The target was an S1 motif domain-containing protein from Actinomycetes, possibly a single domain of it, and the binder was a nanobody of 113 residues.

Target sequence: MSQHKVWQDFLARNSTGSVIDGTVTSVAPFGAFLEVAPGIHALLHASGYTDAPAVGASMPVRILDIDEEKVRLSVAPA

Starting nanobody: DVQLVESGGGLVQPGGSLRLSCAASESDFSLYYMAWYRQGPGEQRELVAVILHRDDTLYADSVKGRFTISRDNAKNMVYLLMSNLRPEDTAVYYCNRVGQGPWGQGTQVTVSS

Modelled complex:
């Protein structure tokens, strides 16, 4: 399945306010990156947590913003 | 499978500049977040720069103002322009899909007089 199809399917199933599971793949001082679908990442900004999540952790997140043109997802802990 | 090949490292004097390159074999490259990481001797790998889209970039405080991440989606390339290099920047540099998937061999940057 092409990544464009994966992205299109994601958009068909999710919108702002959706709660989905994400797996933390990287953590930086400004936030954490989570894989929320195959090859699709979201940014959990550091202002959304007190303690950084552990790499490898699975956690529910709520979609705050989807920028379809820039392929950008922002999330917060659900 | 995604393959990522880092290049452009080398030995440079303090204050010098280098441009690192990352070649990706992935189709649909433009749909991925890409990042540069570095790992110094005895240290954990740390994220130094990320590009979400060509104008959406974030940097670790230790490299802000000195490093610039960019991408060329037509060529499936990510770059890290490093300027005003310091001995503390000595590390193996890796590009990656923000911690997802396999890591390449990296490219060594050594900053010393």
């Amino acid at each position: 399945m092409s990544q464009h199809k994966v992205w299109q399917d994601f958009l068909a199933r999710n919108s702002t306010g959706s709660v989905i599971d994400g797996t933390v793949t990287s953590v930086a001082p400004f936030g954490a990156f989570l894989e929320v679908a195959p090859g699709i990442h979201a940014l959990l900004h550091a202002s959304g947590y007190t303690d950084a999540p552990a790499v490898g952790a699975s956690m529910p997140v709520r979609i705050l913003d989807i920028d379809e043109e820039k392929v950008r997802l922002s999330v917060a802990p659900a | 499978d995604v393959q990522l090949v880092e290049s452009g490292g080398g030995l440079v004097q303090p204050g010098g500049s280098l441009r690192l390159s990352c070649a990706a074999s992935e189709s649909d490259f433009s749909l991925y977040y890409m990042a540069w990481y570095r790992q110094g001797p005895g240290e954990q790998r740390e994220l130094v720069a990320v590009i979400l889209h060509r104008d959406d970039t974030l940097y670790a405080d230790s490299v802000k103002g000195r490093f610039t991440i960019s991408r060329d989606n037509a060529k499936n390339m990510v770059y890290l322009l490093m300027s005003n290099l310091r001995p503390e920047d000595t590390a193996v540099y890796y590009c990656n899909r923000v911690g997802q998937g396999p890591w390449g061999q990296g490219t060594q940057v050594t900053v010393s007089s």

The target's site combined a strand surface, including Phe33, His41, Val71 and Arg72, with loop residue Phe30 and helical residues such as Gln3, Trp7 and Lys70. Numbering runs sequentially along each chain, without an antibody scheme. All structures and binding effects here were computed and would need experiments to confirm them.

## Candidate 1

Asp28Ile and Leu31Phe in the nanobody's CDR1 were combined with Asp56Ser in CDR2. Asp28 had hydrogen-bonded to the target's Gln3 backbone, Leu31 had touched target Gln3, His4 and Val71, and Asp56 had formed a salt bridge with target Arg72. Predicted binding was greatly reduced, and no reliable pose emerged. Losing the aspartates' polar interactions was a plausible cause.

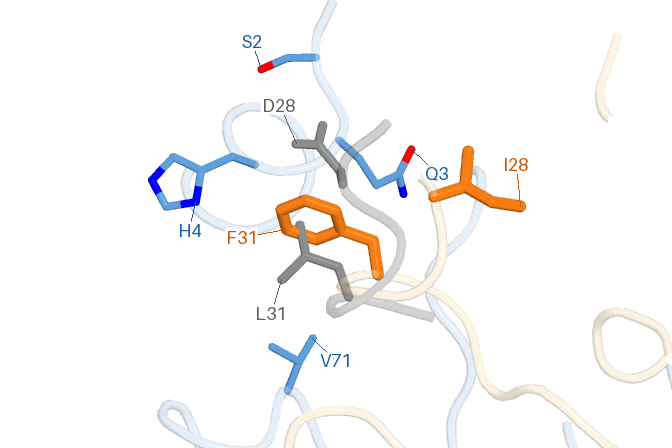
Leu31Phe and Asp28Ile near target Ser2, Gln3, His4 and Val71, with old side chains gray, new ones orange and target residues blue. Dashes in these pictures mark polar contacts in a single prediction; the discussion ignores those that don't recur across predictions.

## Candidate 2

Leu31Phe, at the contact with target Gln3, His4 and Val71, was paired with Tyr59Val in CDR2, where tyrosine had only grazed target Phe30. The candidate came out ahead in the prediction and became the current lead. Phe31 kept leucine's partners and also reached target Trp7, while Val59 stayed peripheral. Aromatic packing probably helped, although neither mutation was tested alone.

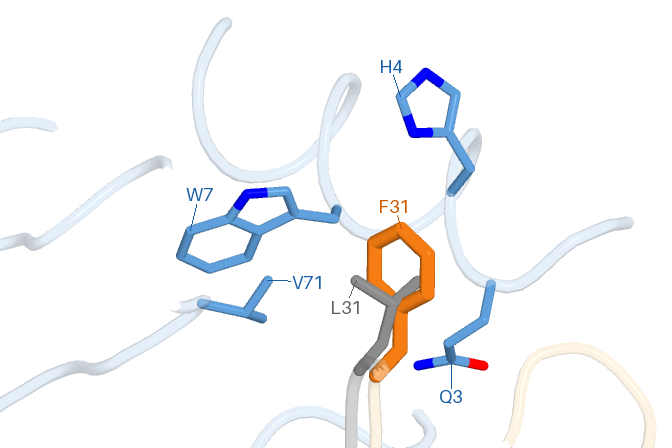
Leu31Phe beside target Gln3, His4, Trp7 and Val71.

## Candidate 3

Asp28Asn neutralized the residue bonded to the target's Gln3 backbone, and Val50Phe enlarged a CDR2 residue lying against target Phe30 and Phe33. The pair ranked far lower, without a dependable binding pose. A ring may have overcrowded valine's space, or the lost charge may have mattered.

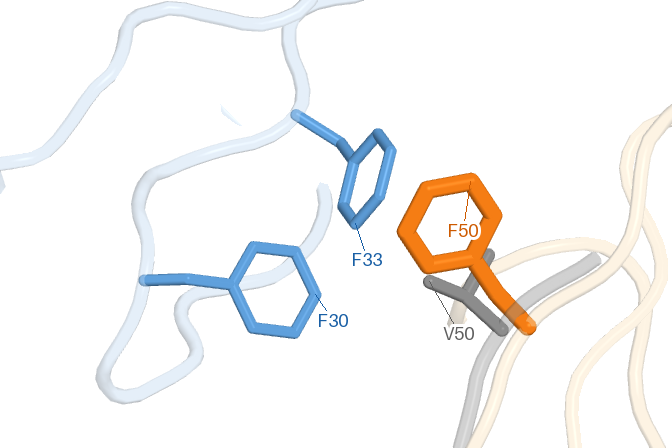
Val50Phe beside target Phe30 and Phe33.

## Candidate 4

Tyr33Trp, His53Ser and Gln100Val changed a residue in each CDR. Tyr33 had touched target Phe33 and His41 and bonded to the target's Leu73 backbone. His53 had rested on target Lys70, and Gln100 had hydrogen-bonded to target Glu35 and His41. Together the mutations were expected to enhance affinity, and all were carried forward.

Trp33 extended across target Phe33, His41, Ala42 and Leu43 and bonded to the target's Val71 backbone. Ser53 bonded to the target's Lys70 backbone, and Val100 met target Thr25. New salt bridges joined binder Asp56 to target Lys70 and binder Arg97 to target Glu35. The broader indole and improved charge pairing could each have contributed.

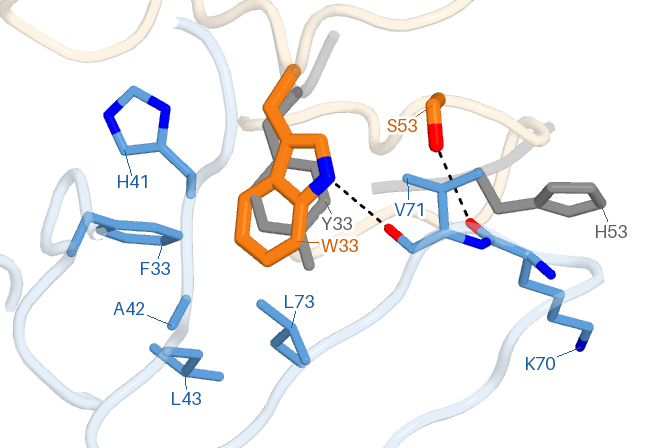
Tyr33Trp and His53Ser among target Phe33, His41, Ala42, Leu43, Lys70, Val71 and Leu73.

## Candidate 5

Arg54Lys exchanged a CDR2 residue that leaned on target Lys70. Predicted binding was essentially unchanged, so the current lead stayed. Lysine made the same contact, suggesting that either long, flexible side chain served.

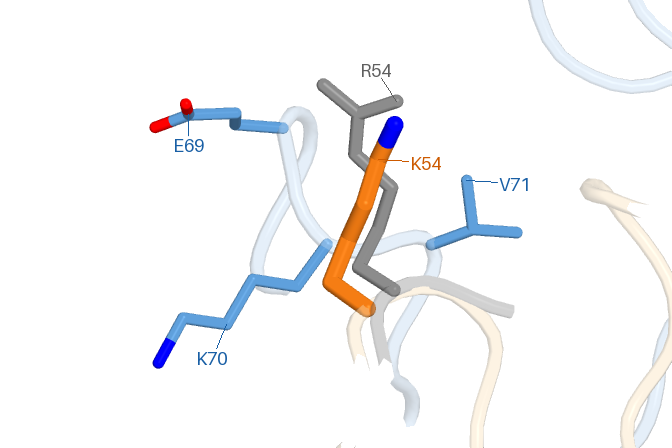
Arg54Lys near target Glu69, Lys70 and Val71.

## Candidate 6

Leu58Pro altered a CDR2 contact with target Phe30. It was predicted to destabilize the complex and was dropped. Proline still touched that ring, but binder Leu52 lost target Arg72, and binder Asp56 lost its bridge to target Lys70. Proline's constrained backbone may have shifted these neighbors.

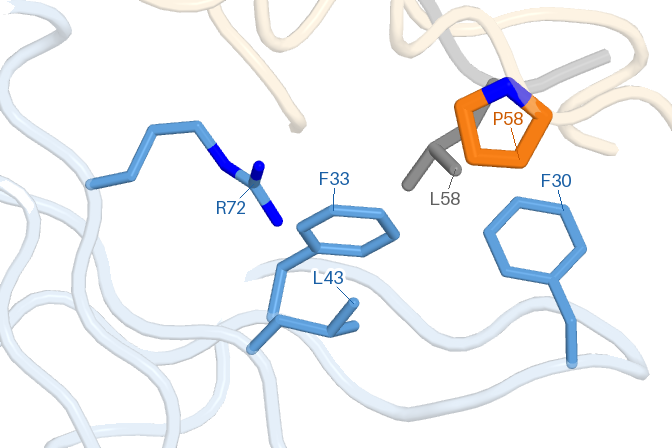
Leu58Pro near target Phe30, Phe33, Leu43 and Arg72.

## Candidate 7

Tyr32Trp came with Leu58Glu. In CDR1, Tyr32 had hydrogen-bonded to target Gln3 and touched target Gly39, while Leu58 had covered target Phe30. This candidate fell far behind in the prediction. Trp32 found no lasting partner, and the salt bridges to target Lys70 and Glu35 disappeared. Glu58 remained against target Phe30, where a charge was probably a poor match.

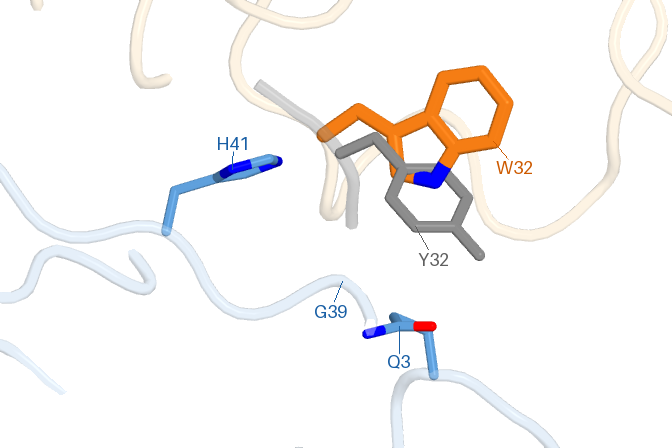
Tyr32Trp near target Gln3, Gly39 and His41.

## Candidate 8

Leu52Phe placed a ring in CDR2 where leucine had rested against target Arg72. Predicted binding improved, making this the current lead. Phe52 kept that partner, while binder Val50 regained target Phe30 and binder Ser53 touched target Val71. An aromatic face can stack against arginine's flat, charged end, which may explain the gain.

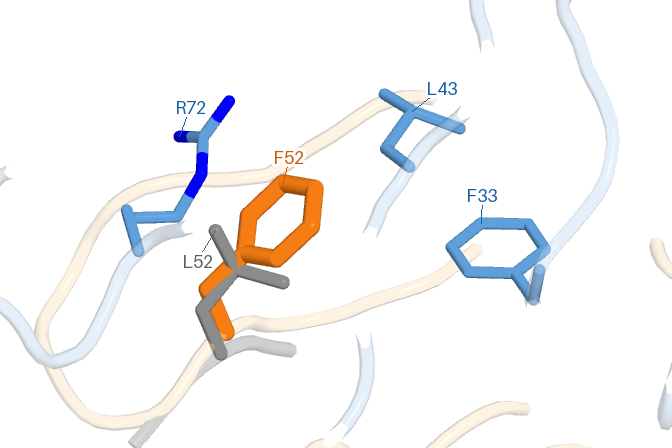
Leu52Phe beside target Phe33, Leu43 and Arg72.

## Candidate 9

Ser53Arg and Asp56Met replaced a small contact with target Val71 and the acid bridging target Lys70 and Arg72. The pair was expected to reduce affinity sharply. Arg53 still touched target Val71, and Met56 lay against the basic pair but could not form salt bridges. Removing a negative charge while adding a positive one probably suited this basic patch poorly.

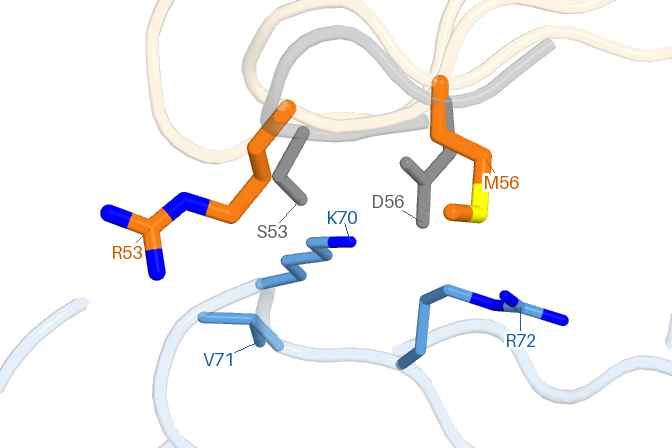
Asp56Met and Ser53Arg beside target Lys70, Val71 and Arg72.

## Candidate 10

Tyr32Ile, Asp56Glu and Gly99Asp were made together. Tyr32 had engaged target Gln3 and Gly39, Asp56 had bridged target Lys70 and Arg72, and Gly99 in CDR3 had brushed target Thr25. The candidate ranked much lower. Ile32 made no steady contact, and Glu56 bridged only target Arg72. Asp99 sat near the like-charged target Glu35, which lost its bridge to binder Arg97. Any of these changes could have been costly.

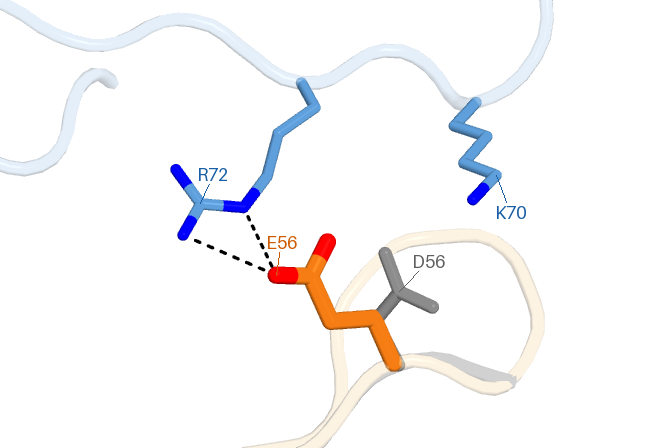
Asp56Glu beside target Lys70 and Arg72.

## Candidate 11

Trp33Met, Ser53Tyr and Leu58Val changed the broad contact around target Phe33 and His41, along with those at target Val71 and Phe30, respectively. They were predicted to destabilize the complex severely. Met33 retained only target Phe33 and His41, and Val58 stayed on target Phe30. Tyr53 reached target Trp7 and the target's His41 backbone, but this apparently did not offset the shrunken footprint and other lost contacts.

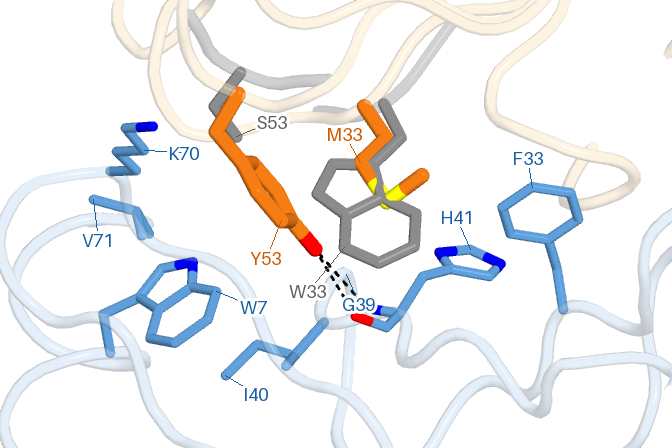
Trp33Met and Ser53Tyr among target Trp7, Phe33, Gly39, His41, Lys70 and Val71.

## Candidate 12

Phe52Leu restored leucine at the contact with target Arg72, and Gly99Leu added a side chain where glycine had skimmed target Thr25. Predicted binding dropped steeply, and the nanobody could not be placed with confidence. Because earlier leads had docked with Leu52, the likelier cause was Leu99, through crowding or reduced loop flexibility.

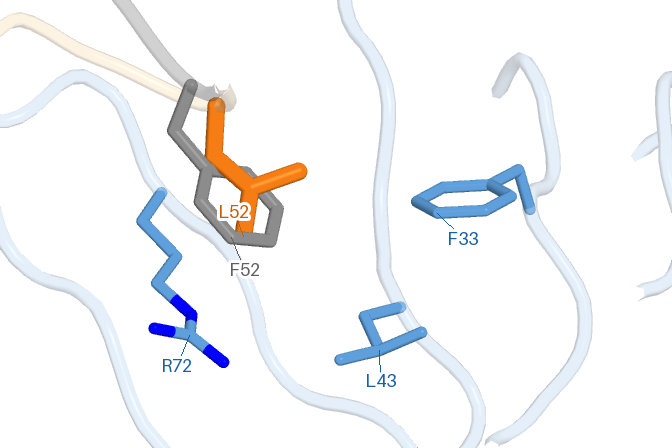
Phe52Leu beside target Phe33, Leu43 and Arg72.

## Candidate 13

Leu58Phe enlarged the binder residue touching target Phe30. It came out behind in the prediction. Phe58 kept the contact, while elsewhere binder Tyr32 lost target Gly39 and binder Arg97 gained target His41. These shifts did not clearly explain the decline.

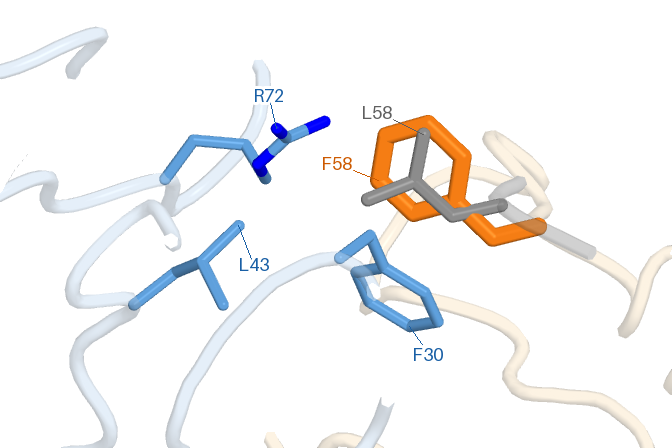
Leu58Phe near target Phe30, Leu43 and Arg72.

## Candidate 14

Ser53Asp was combined with Val98Ile. Ser53 had touched target Val71, while Val98 in CDR3 had lain against target Phe33 and His41, its backbone bonded to target Thr25. A large reduction in affinity was predicted. Ile98 kept its contacts and added a backbone bond to target His41. Asp53 scarcely reached target Lys70, which lost binder Arg54 and Asp56. A disturbed CDR2 seemed the likelier cause, though it was not isolated.

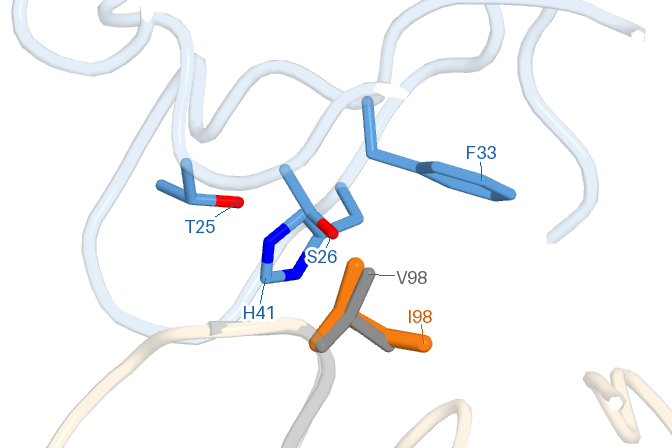
Val98Ile beside target Thr25, Ser26, Phe33 and His41.

## Candidate 15

Ser53Gly removed the side chain touching target Val71. The candidate ranked about level with the current lead, which was retained. Gly53 only brushed target Lys70 and Val71. Binder Trp33 gained target Leu73, while binder Arg97 lost its bridge to target Glu35. Serine's side chain appeared dispensable.

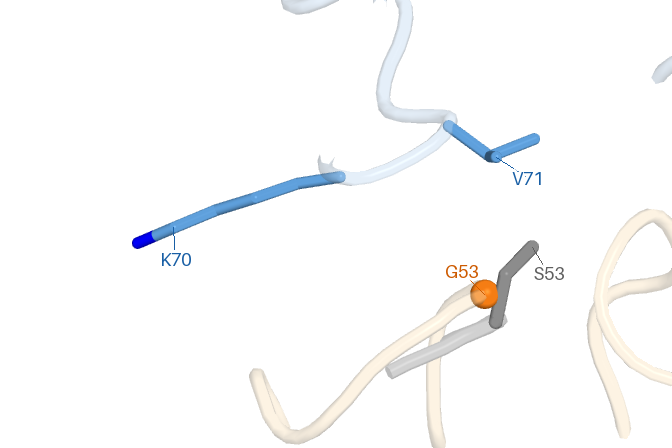
Ser53Gly beside target Lys70 and Val71.

## Candidate 16

Arg54Tyr and Gly99Tyr put rings where arginine had leaned on target Lys70 and glycine had grazed target Thr25. The pair ranked far lower and gave no trustworthy pose. The result fitted a need for glycine at binder position 99, although Tyr54 could also have been responsible.

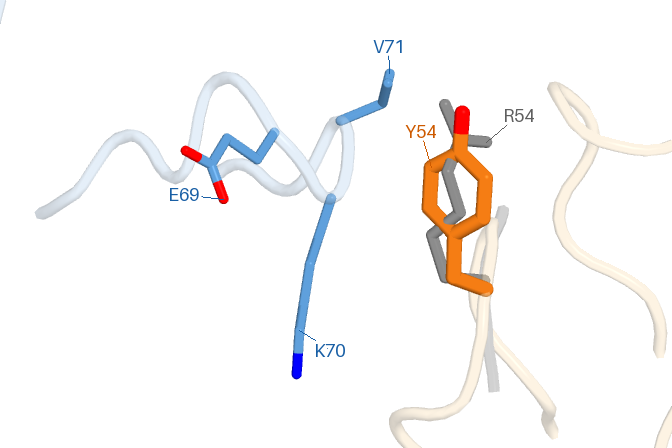
Arg54Tyr near target Glu69, Lys70 and Val71.

## The resulting design

Candidate 8 was the best overall, carrying Leu31Phe, Tyr33Trp, Leu52Phe, His53Ser, Tyr59Val and Gln100Val. It ranked far higher than the starting nanobody, with a confidently predicted interface.

Final nanobody: DVQLVESGGGLVQPGGSLRLSCAASESDFSFYWMAWYRQGPGEQRELVAVIFSRDDTLVADSVKGRFTISRDNAKNMVYLLMSNLRPEDTAVYYCNRVGVGPWGQGTQVTVSS

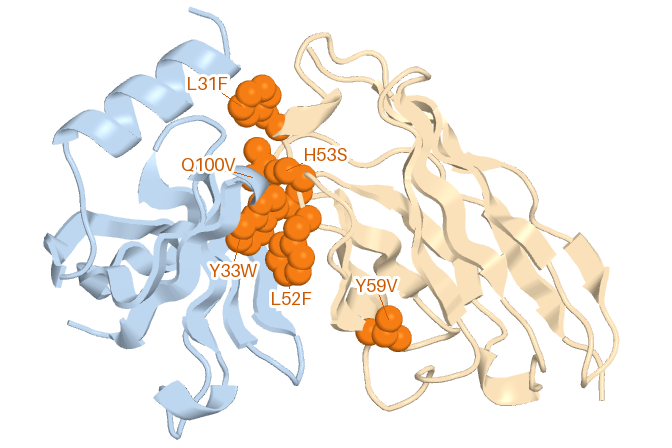
The final complex, with the target pale blue, the binder pale orange and the side chains that differ from the start as orange spheres.

## What the predictions favored

The predictions favored aromatic binder residues across the site: Phe31 against target Trp7 and Val71, Trp33 over target Phe33 and His41, and Phe52 against target Arg72. Of these, only Phe52 earned its gain alone. Aliphatic binder residues Leu47, Val50 and Leu58 covered target Phe30, and Val98 lay against target Phe33 and His41.

Polar contacts completed the modelled interface. Binder Asp28 and Tyr32 bonded to target Gln3, binder Tyr37 to target Ser26, and binder Arg97 paired with target Glu35. The short acid at binder position 56 bridged target Lys70 and Arg72. Binder position 53 accepted serine or glycine, and position 54 arginine or lysine.

Proline and phenylalanine were each disfavored at binder position 58. Every candidate that replaced binder Asp28, Tyr32, Asp56 or Gly99, enlarged Val50, or put a bulky or charged residue in place of Ser53 ranked far lower. Those mutations all came in combinations, so the case for avoiding each one was less certain.